# Binder design against a DUF7522 family protein

The target is a DUF7522 family protein from an unclassified Halobaculum, possibly a single domain of it.

Target sequence: MADPRDELVTTLRDAGGGTLRDVWLFDETGHESLYLREDVAQRVAELDVERYIDNERYGYVTRETWESLHYTDYEFTIRGFDEFLLYRTFLGADEARVGLMASFDTDADVDFPTVTRTLAETADGTGIGVVAE

Starting minibinder: NEAVKKLHEMFVTGKLPFRDVLELLKQFVKEEFGIKLPKKAMYLLMGGALEFHQRYPNATSEDLEKLLSKVVEMILAGDRSFEGVLDIIENFF

Predicted complex (target, then binder):
Amino acid sequence: MADPRDELVTTLRDAGGGTLRDVWLFDETGHESLYLREDVAQRVAELDVERYIDNERYGYVTRETWESLHYTDYEFTIRGFDEFLLYRTFLGADEARVGLMASFDTDADVDFPTVTRTLAETADGTGIGVVAE
Amino acid sequence: NEAVKKLHEMFVTGKLPFRDVLELLKQFVKEEFGIKLPKKAMYLLMGGALEFHQRYPNATSEDLEKLLSKVVEMILAGDRSFEGVLDIIENFF
């Protein structure tokens, strides 16, 4: 079976092309890079990536509070910054849920609803998580 | 409770590393209730703590501890709604 993490990256690359900057998985305590564009890889080596990912971990909380209030299901979040777009979703069900964070150049033209469904289908039944190897 | 005092200080300073906040809440629940809550319930408790501090930024650590206890009791009684959490917060004082 193909590594579902590689399929996640492929989905995002197909959707964003060269505008895809990076892809990360995270959970409550850890994170793992799945893809870094060359220019981003140099920047990331000098950054405290944990601080940026930690902001997105609060998505675990806001997902629960919004779903509770509105009786609907969370799909994804987009944040707009002057240098990039930040995309976040969650994969898997219940106690095994993992976050996915990706960023794109600001000129990206990505069909985020379709990407989110494809990512969810890729992850379904696979047990994707942050690798501790 | 020492975990709540540390958590309160983190709210006052505005420095809220997710892992630290979650671990302090887990410590509180274990020490005061002797249990572990499912992740979804912990996220509701966390959301309650954040909303409580936003609404009452001058609340004491004792107020926060009472808030957390009320939310855990609500969860154990079978109400896992954020509407229930907001009702507790609105009627707190």

Every structure and binding effect here is a model's prediction, not an experimental finding.

## Trial 1: G47T and F82N

Problem: Suppose the starting binder carries G47T in helix 3 and F82N in helix 5. Is poorer binding predicted?

Solution: Yes, and the model cannot place the variant reliably. Binder G47 only grazes target V61 and T65, while F82 rests against target T65 and L69. Threonine may crowd the interface, or polar asparagine may cover it poorly. The starting design remains the incumbent, the best so far.

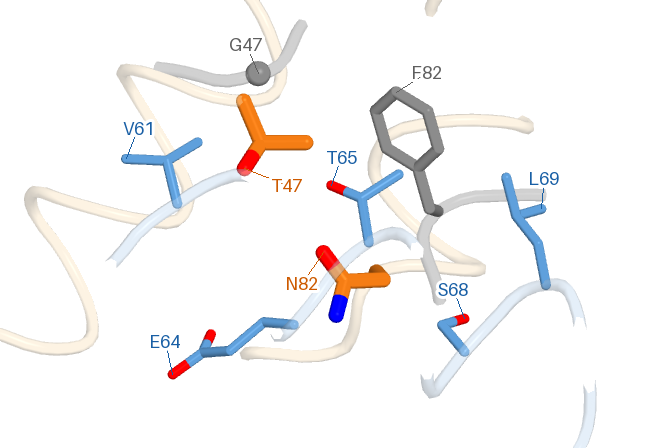
F82N and G47T near target V61, T65 and L69, with old side chains gray, new ones orange and target residues blue. Dashes in these pictures mark polar contacts in a single prediction; the text goes by what most predictions agree on, which may be fewer bonds.

## Trial 2: P17S, F18V, R19K and M46L

Problem: Does predicted binding get worse or better with loop swap P17S, helix 2 swaps F18V and R19K, and helix 3 swap M46L?

Solution: Much worse, with no dependable placement. In the incumbent, F18 nestles among target E28, R57, Y58 and Y60, R19 hydrogen-bonds to target T29's backbone, and M46 meets target Y58 and V61. P17 is peripheral. Shrinking F18 plausibly leaves a gap, though any swap could contribute. None is kept.

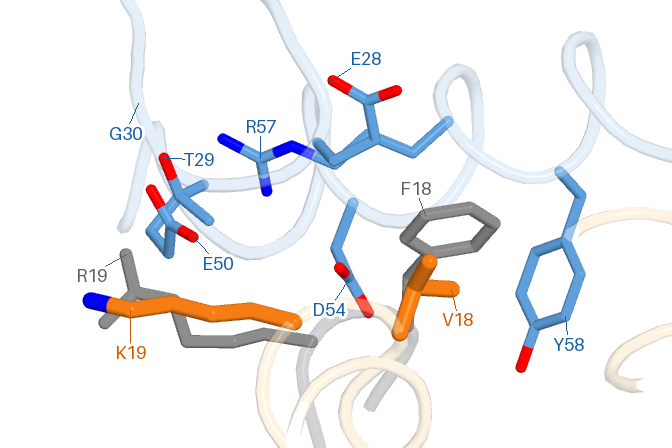
F18V and R19K near target E28, T29, R57 and Y58.

## Trial 3: L50M and F82Y

Problem: Is modelled complex formation favoured or disfavoured by L50M in helix 3 and F82Y in helix 5?

Solution: Neither, so the incumbent stays. Methionine lies against target Y58 as leucine does. Tyrosine preserves phenylalanine's packing with target T65 and L69, and the backbone hydrogen bond to target S68. Similar chemistry appears to do similar work.

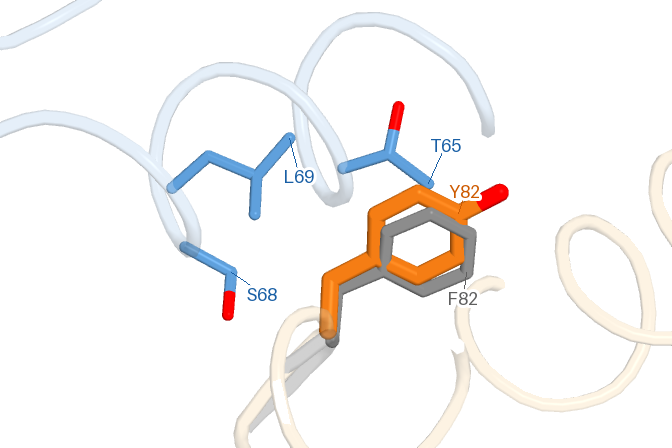
F82Y beside target T65, S68 and L69.

## Trial 4: I75F and F82Y

Problem: Suppose F82Y comes with I75F in helix 4. Is the binder predicted to become poorer?

Solution: No, a far better one, and this becomes the incumbent. Y82 keeps the old contacts, and position 75 has no lasting target contact with either residue. Elsewhere, binder K39 gains a salt bridge to target E28, and binder L44 settles against target T65. The larger F75 may adjust the binder's helices, but neither swap is tested alone.

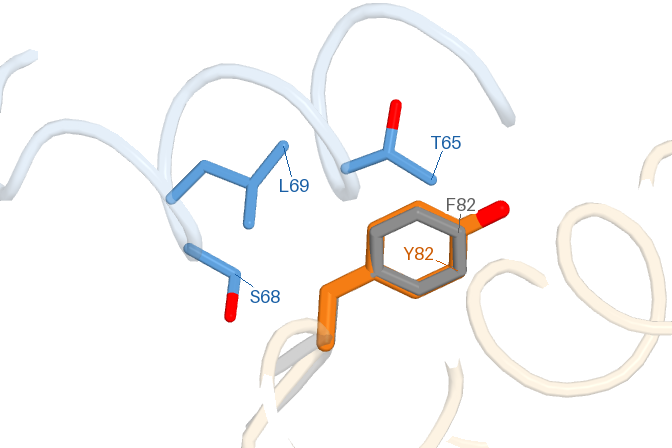
F82Y with target T65, S68 and L69.

## Trial 5: M46L and Y82L

Problem: Can you tell whether predicted binding worsens or improves with M46L in helix 3 and Y82L in helix 5?

Solution: It worsens greatly, and both swaps are dropped. L46 retains target V61 but loses Y58. L82 meets target T65 and S68 but loses L69 and the hydrogen bond to S68. The K39 salt bridge also goes, as do binder L44's contact with T65 and binder L86's with L69. Leucine seems to lack the reach of methionine or a ring.

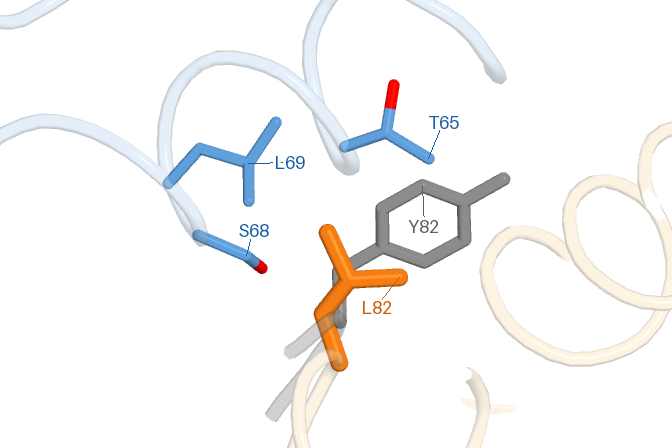
Y82L beside target T65, S68 and L69.

## Trial 6: F18S and Y43F

Problem: Do F18S in helix 2 and Y43F in helix 3 favour or disfavour the predicted complex?

Solution: They strongly disfavour it, leaving the binding position uncertain. Serine removes the ring lying against target R57, Y58 and Y60. Phenylalanine removes the hydroxyl that lets binder Y43 hydrogen-bond to target E28. Either loss could matter, and the incumbent stands.

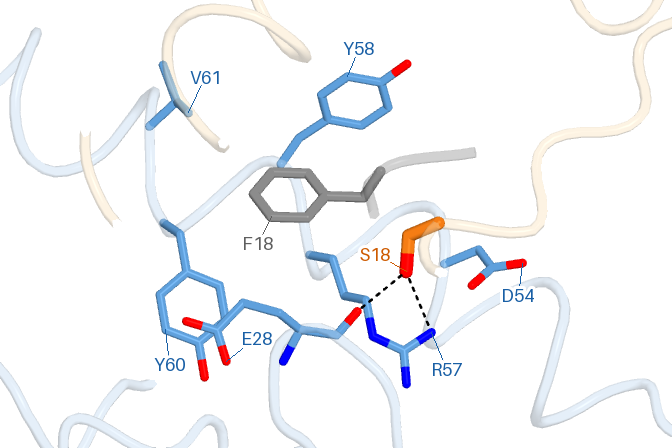
F18S amid target E28, R57, Y58 and Y60.

## Trial 7: P17V, V21F, L44Q and L50Y

Problem: Suppose the binder has loop swap P17V, helix 2 swap V21F, and helix 3 swaps L44Q and L50Y. Should we expect poorer binding?

Solution: Yes, far poorer, so all are discarded. V17 stays peripheral. Binder F21 and L16 gain packing with target Y58, and F18 a backbone hydrogen bond, but Y50 and M46 lose their hold on it. Polar Q44 gives up leucine's fit against target E64 and T65. The new contacts apparently cannot repay those losses.

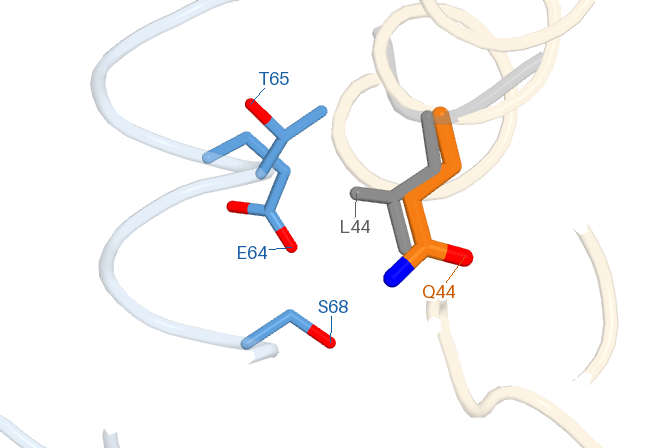
L44Q near target E64, T65 and S68.

## Trial 8: N1S, K5E, S81T and E83K

Problem: Is binding computed to get worse or better with N1S at the terminus, K5E in helix 1, S81T in a loop and E83K in helix 5?

Solution: Better, giving a new incumbent. Binder positions 1 and 5 make no steady contact, T81 skims target S68 as serine does, and K83 touches target L69 less than glutamate does. These contacts do not explain the gain.

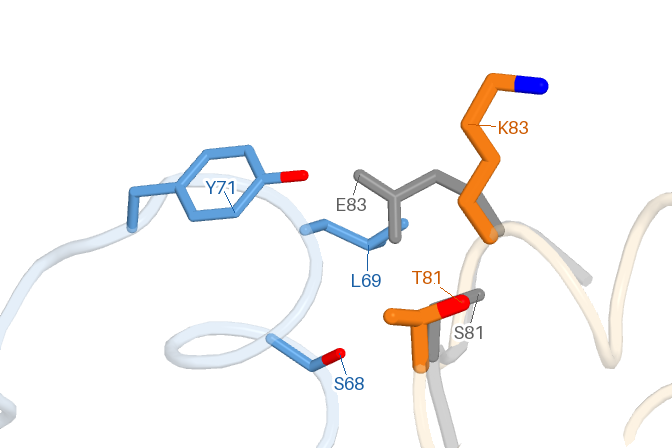
E83K and S81T near target S68, L69 and Y71.

## Trial 9: L16F, F18I, T81S and Y82K

Problem: Is predicted association favoured or disfavoured by loop swaps L16F and T81S, with F18I in helix 2 and Y82K in helix 5?

Solution: Heavily disfavoured, and no trustworthy arrangement emerges. In the incumbent, which stays, L16's backbone hydrogen-bonds to target Y58 and T81 is marginal. The likelier causes are the lost rings at binder positions 18 and 82, especially as lysine brings charge toward greasy target L69.

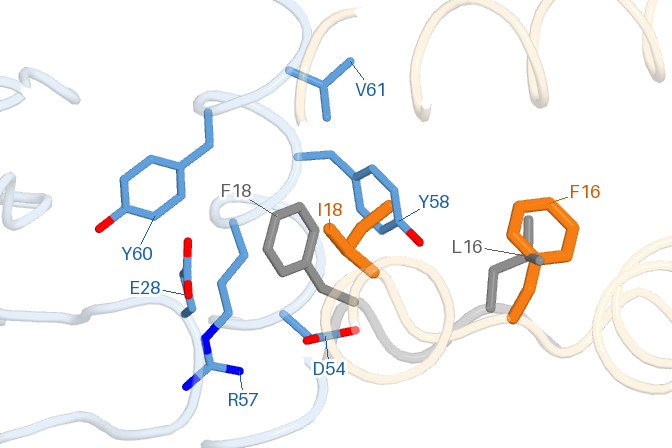
F18I and L16F, laid onto the earlier design's pose, near target D54, R57, Y58 and Y60.

## Trial 10: F18Y and M46L

Problem: Suppose helix 2 carries F18Y and helix 3 carries M46L. Does the model expect a poorer binder?

Solution: Yes, and neither swap is retained. Y18 gains a hydrogen bond to target E28 but leaves Y60, while L46 again loses target Y58. Binder L22 also loses packing with target E28, and binder K39 with target E95. An added hydrogen bond seems insufficient to offset the looser fit.

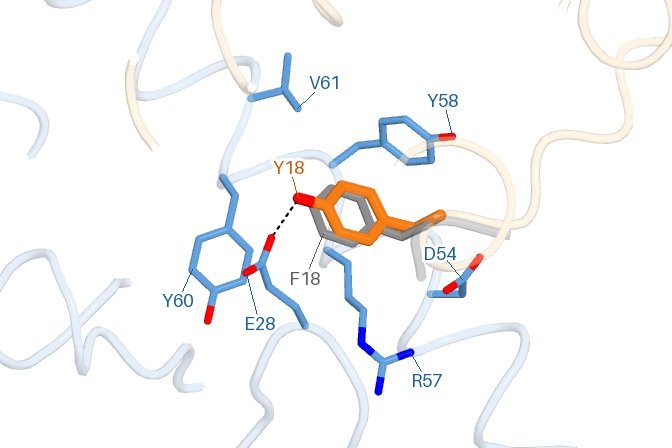
F18Y among target E28, R57, Y58 and Y60.

## Trial 11: F18V, K39I, Y43N and R80K

Problem: Which way does predicted binding move with F18V in helix 2, K39I and Y43N in helix 3, and R80K in a loop?

Solution: Sharply down, with no credible docking, so the incumbent holds. Isoleucine cannot reproduce K39's salt bridge to target E28. Asparagine is probably too short to replace Y43 against target Y60, V61 and E64, and valine again removes the F18 ring. R80 only brushes target S68, making it a less likely cause.

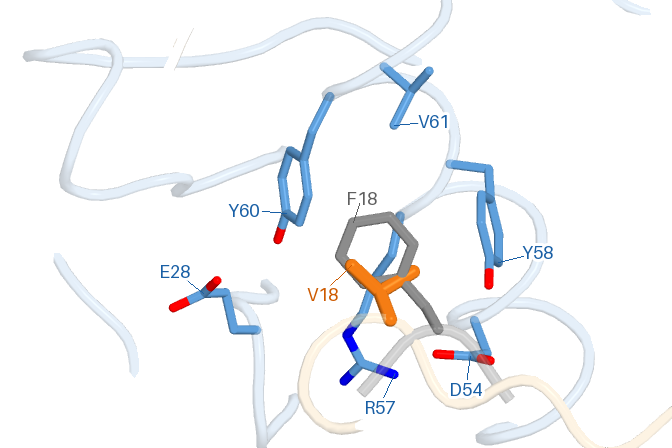
F18V near target E28, R57, Y58 and Y60.

## Trial 12: V21I, K39Y, K40N and L86W

Problem: Is the modelled complex favoured or disfavoured by V21I in helix 2, K39Y and K40N in helix 3, and L86W in helix 5?

Solution: Strongly disfavoured, with the binder's position unresolved. The incumbent's K39 and K40 form salt bridges with target E28 and D94, which neutral replacements cannot do. Tryptophan may also be too bulky where binder L86 meets target L69. V21 scarcely reaches target Y58. All are set aside.

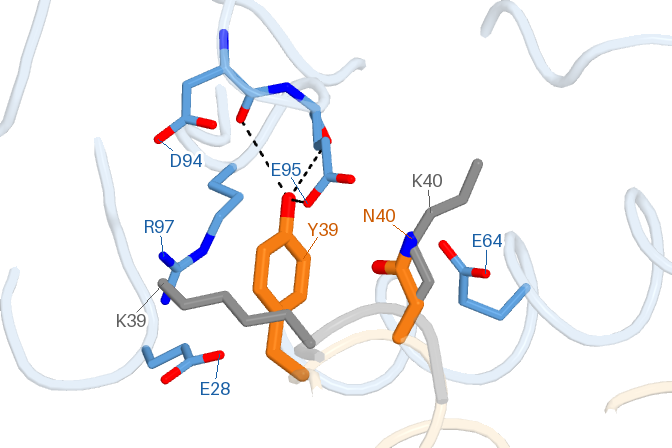
K39Y and K40N near target E28, E64, D94 and E95.

## Trial 13: L22Q and K40L

Problem: Suppose L22Q is present in helix 2 and K40L in helix 3. Is weaker binding predicted?

Solution: Yes, much weaker, and the incumbent stays. Q22 trades packing against target E28 for a hydrogen bond. L40 loses the salt bridge to target D94 and hardly reaches E64. Binder F18 shifts from target Y60 toward V61, and binder K39 and L44 lose contacts too. As in trial 12, this acidic patch appears to prefer lysine.

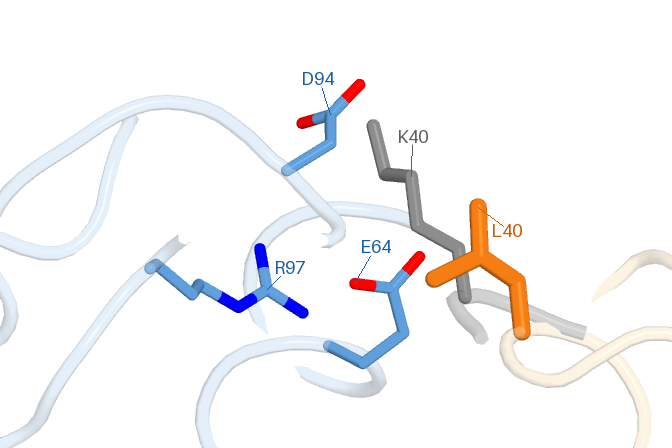
K40L near target E64, D94 and R97.

## Trial 14: F11L and L24S

Problem: Can you tell whether predicted binding gets worse or better with F11L in helix 1 and L24S in helix 2?

Solution: Better, and this variant becomes the incumbent. Neither position holds a contact with the target before or after, so the interface offers no explanation. An effect on the binder's own fold is possible.

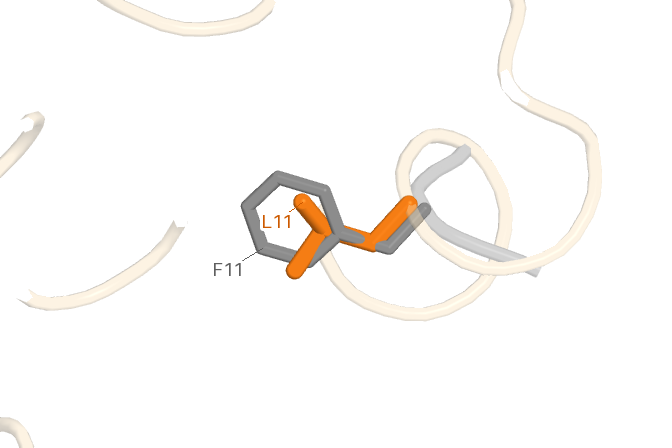
F11L, with no target residue close enough to draw.

## Trial 15: E23N and E31D

Problem: Is computed complex formation favoured or disfavoured by E23N and E31D, both in helix 2?

Solution: Neither, and the incumbent is unchanged. Both binder positions stay polar and lack steady target contacts, which may explain the tolerance.

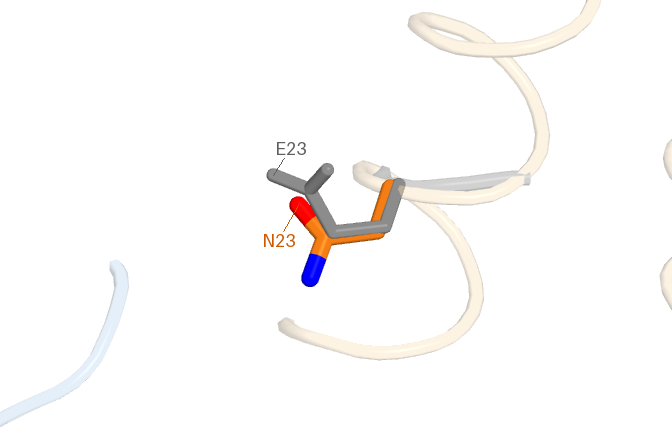
E23N, with no target residue near enough to show.

## Trial 16: L16Q and P17M

Problem: Suppose the loop before helix 2 carries L16Q and P17M. Is the binder expected to become poorer?

Solution: Yes, so both are dropped. Q16 keeps the backbone hydrogen bond to target Y58, and M17 leans on target D54, which proline only grazes. The contacts show no clear cause, though losing proline might loosen the loop.

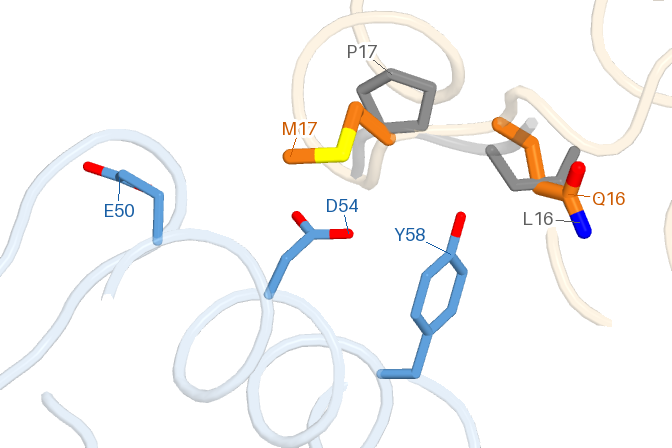
P17M and L16Q near target E50, D54 and Y58.

## The final design

The best design comes from trial 14 and carries N1S, K5E, F11L, L24S, I75F, S81T, F82Y and E83K. It is predicted to bind far better than the start, with a confidently modelled interface.

Final sequence: SEAVEKLHEMLVTGKLPFRDVLESLKQFVKEEFGIKLPKKAMYLLMGGALEFHQRYPNATSEDLEKLLSKVVEMFLAGDRTYKGVLDIIENFF

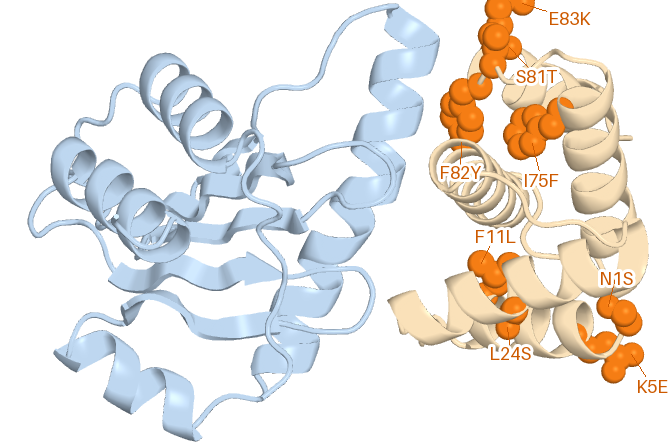
The final complex, with the target pale blue, the binder pale orange and side chains that differ from the start as orange spheres.

## What this target wants

Because every trial combines swaps, preferences at single positions are inferences. The predictions favour phenylalanine at binder position 18, against target E28, R57, Y58 and Y60, and tyrosine at 43, hydrogen-bonding to target E28. They favour lysines at binder positions 39 and 40, facing acidic target E28, D94 and E95.

Nonpolar binder residues complete the fit: L22 against target E28, L44 against E64 and T65, M46 against Y58 and V61, and leucine or methionine at 50 against Y58. Target T65 and L69 suit an aromatic ring at binder position 82, with binder L86 alongside.

The predictions argue against shrinking the rings, neutralising the lysines, putting leucine at 46, or trading close packing for polar contacts. They favour preserving this interface while exploring positions outside it, since every improved design includes swaps with no steady target contact.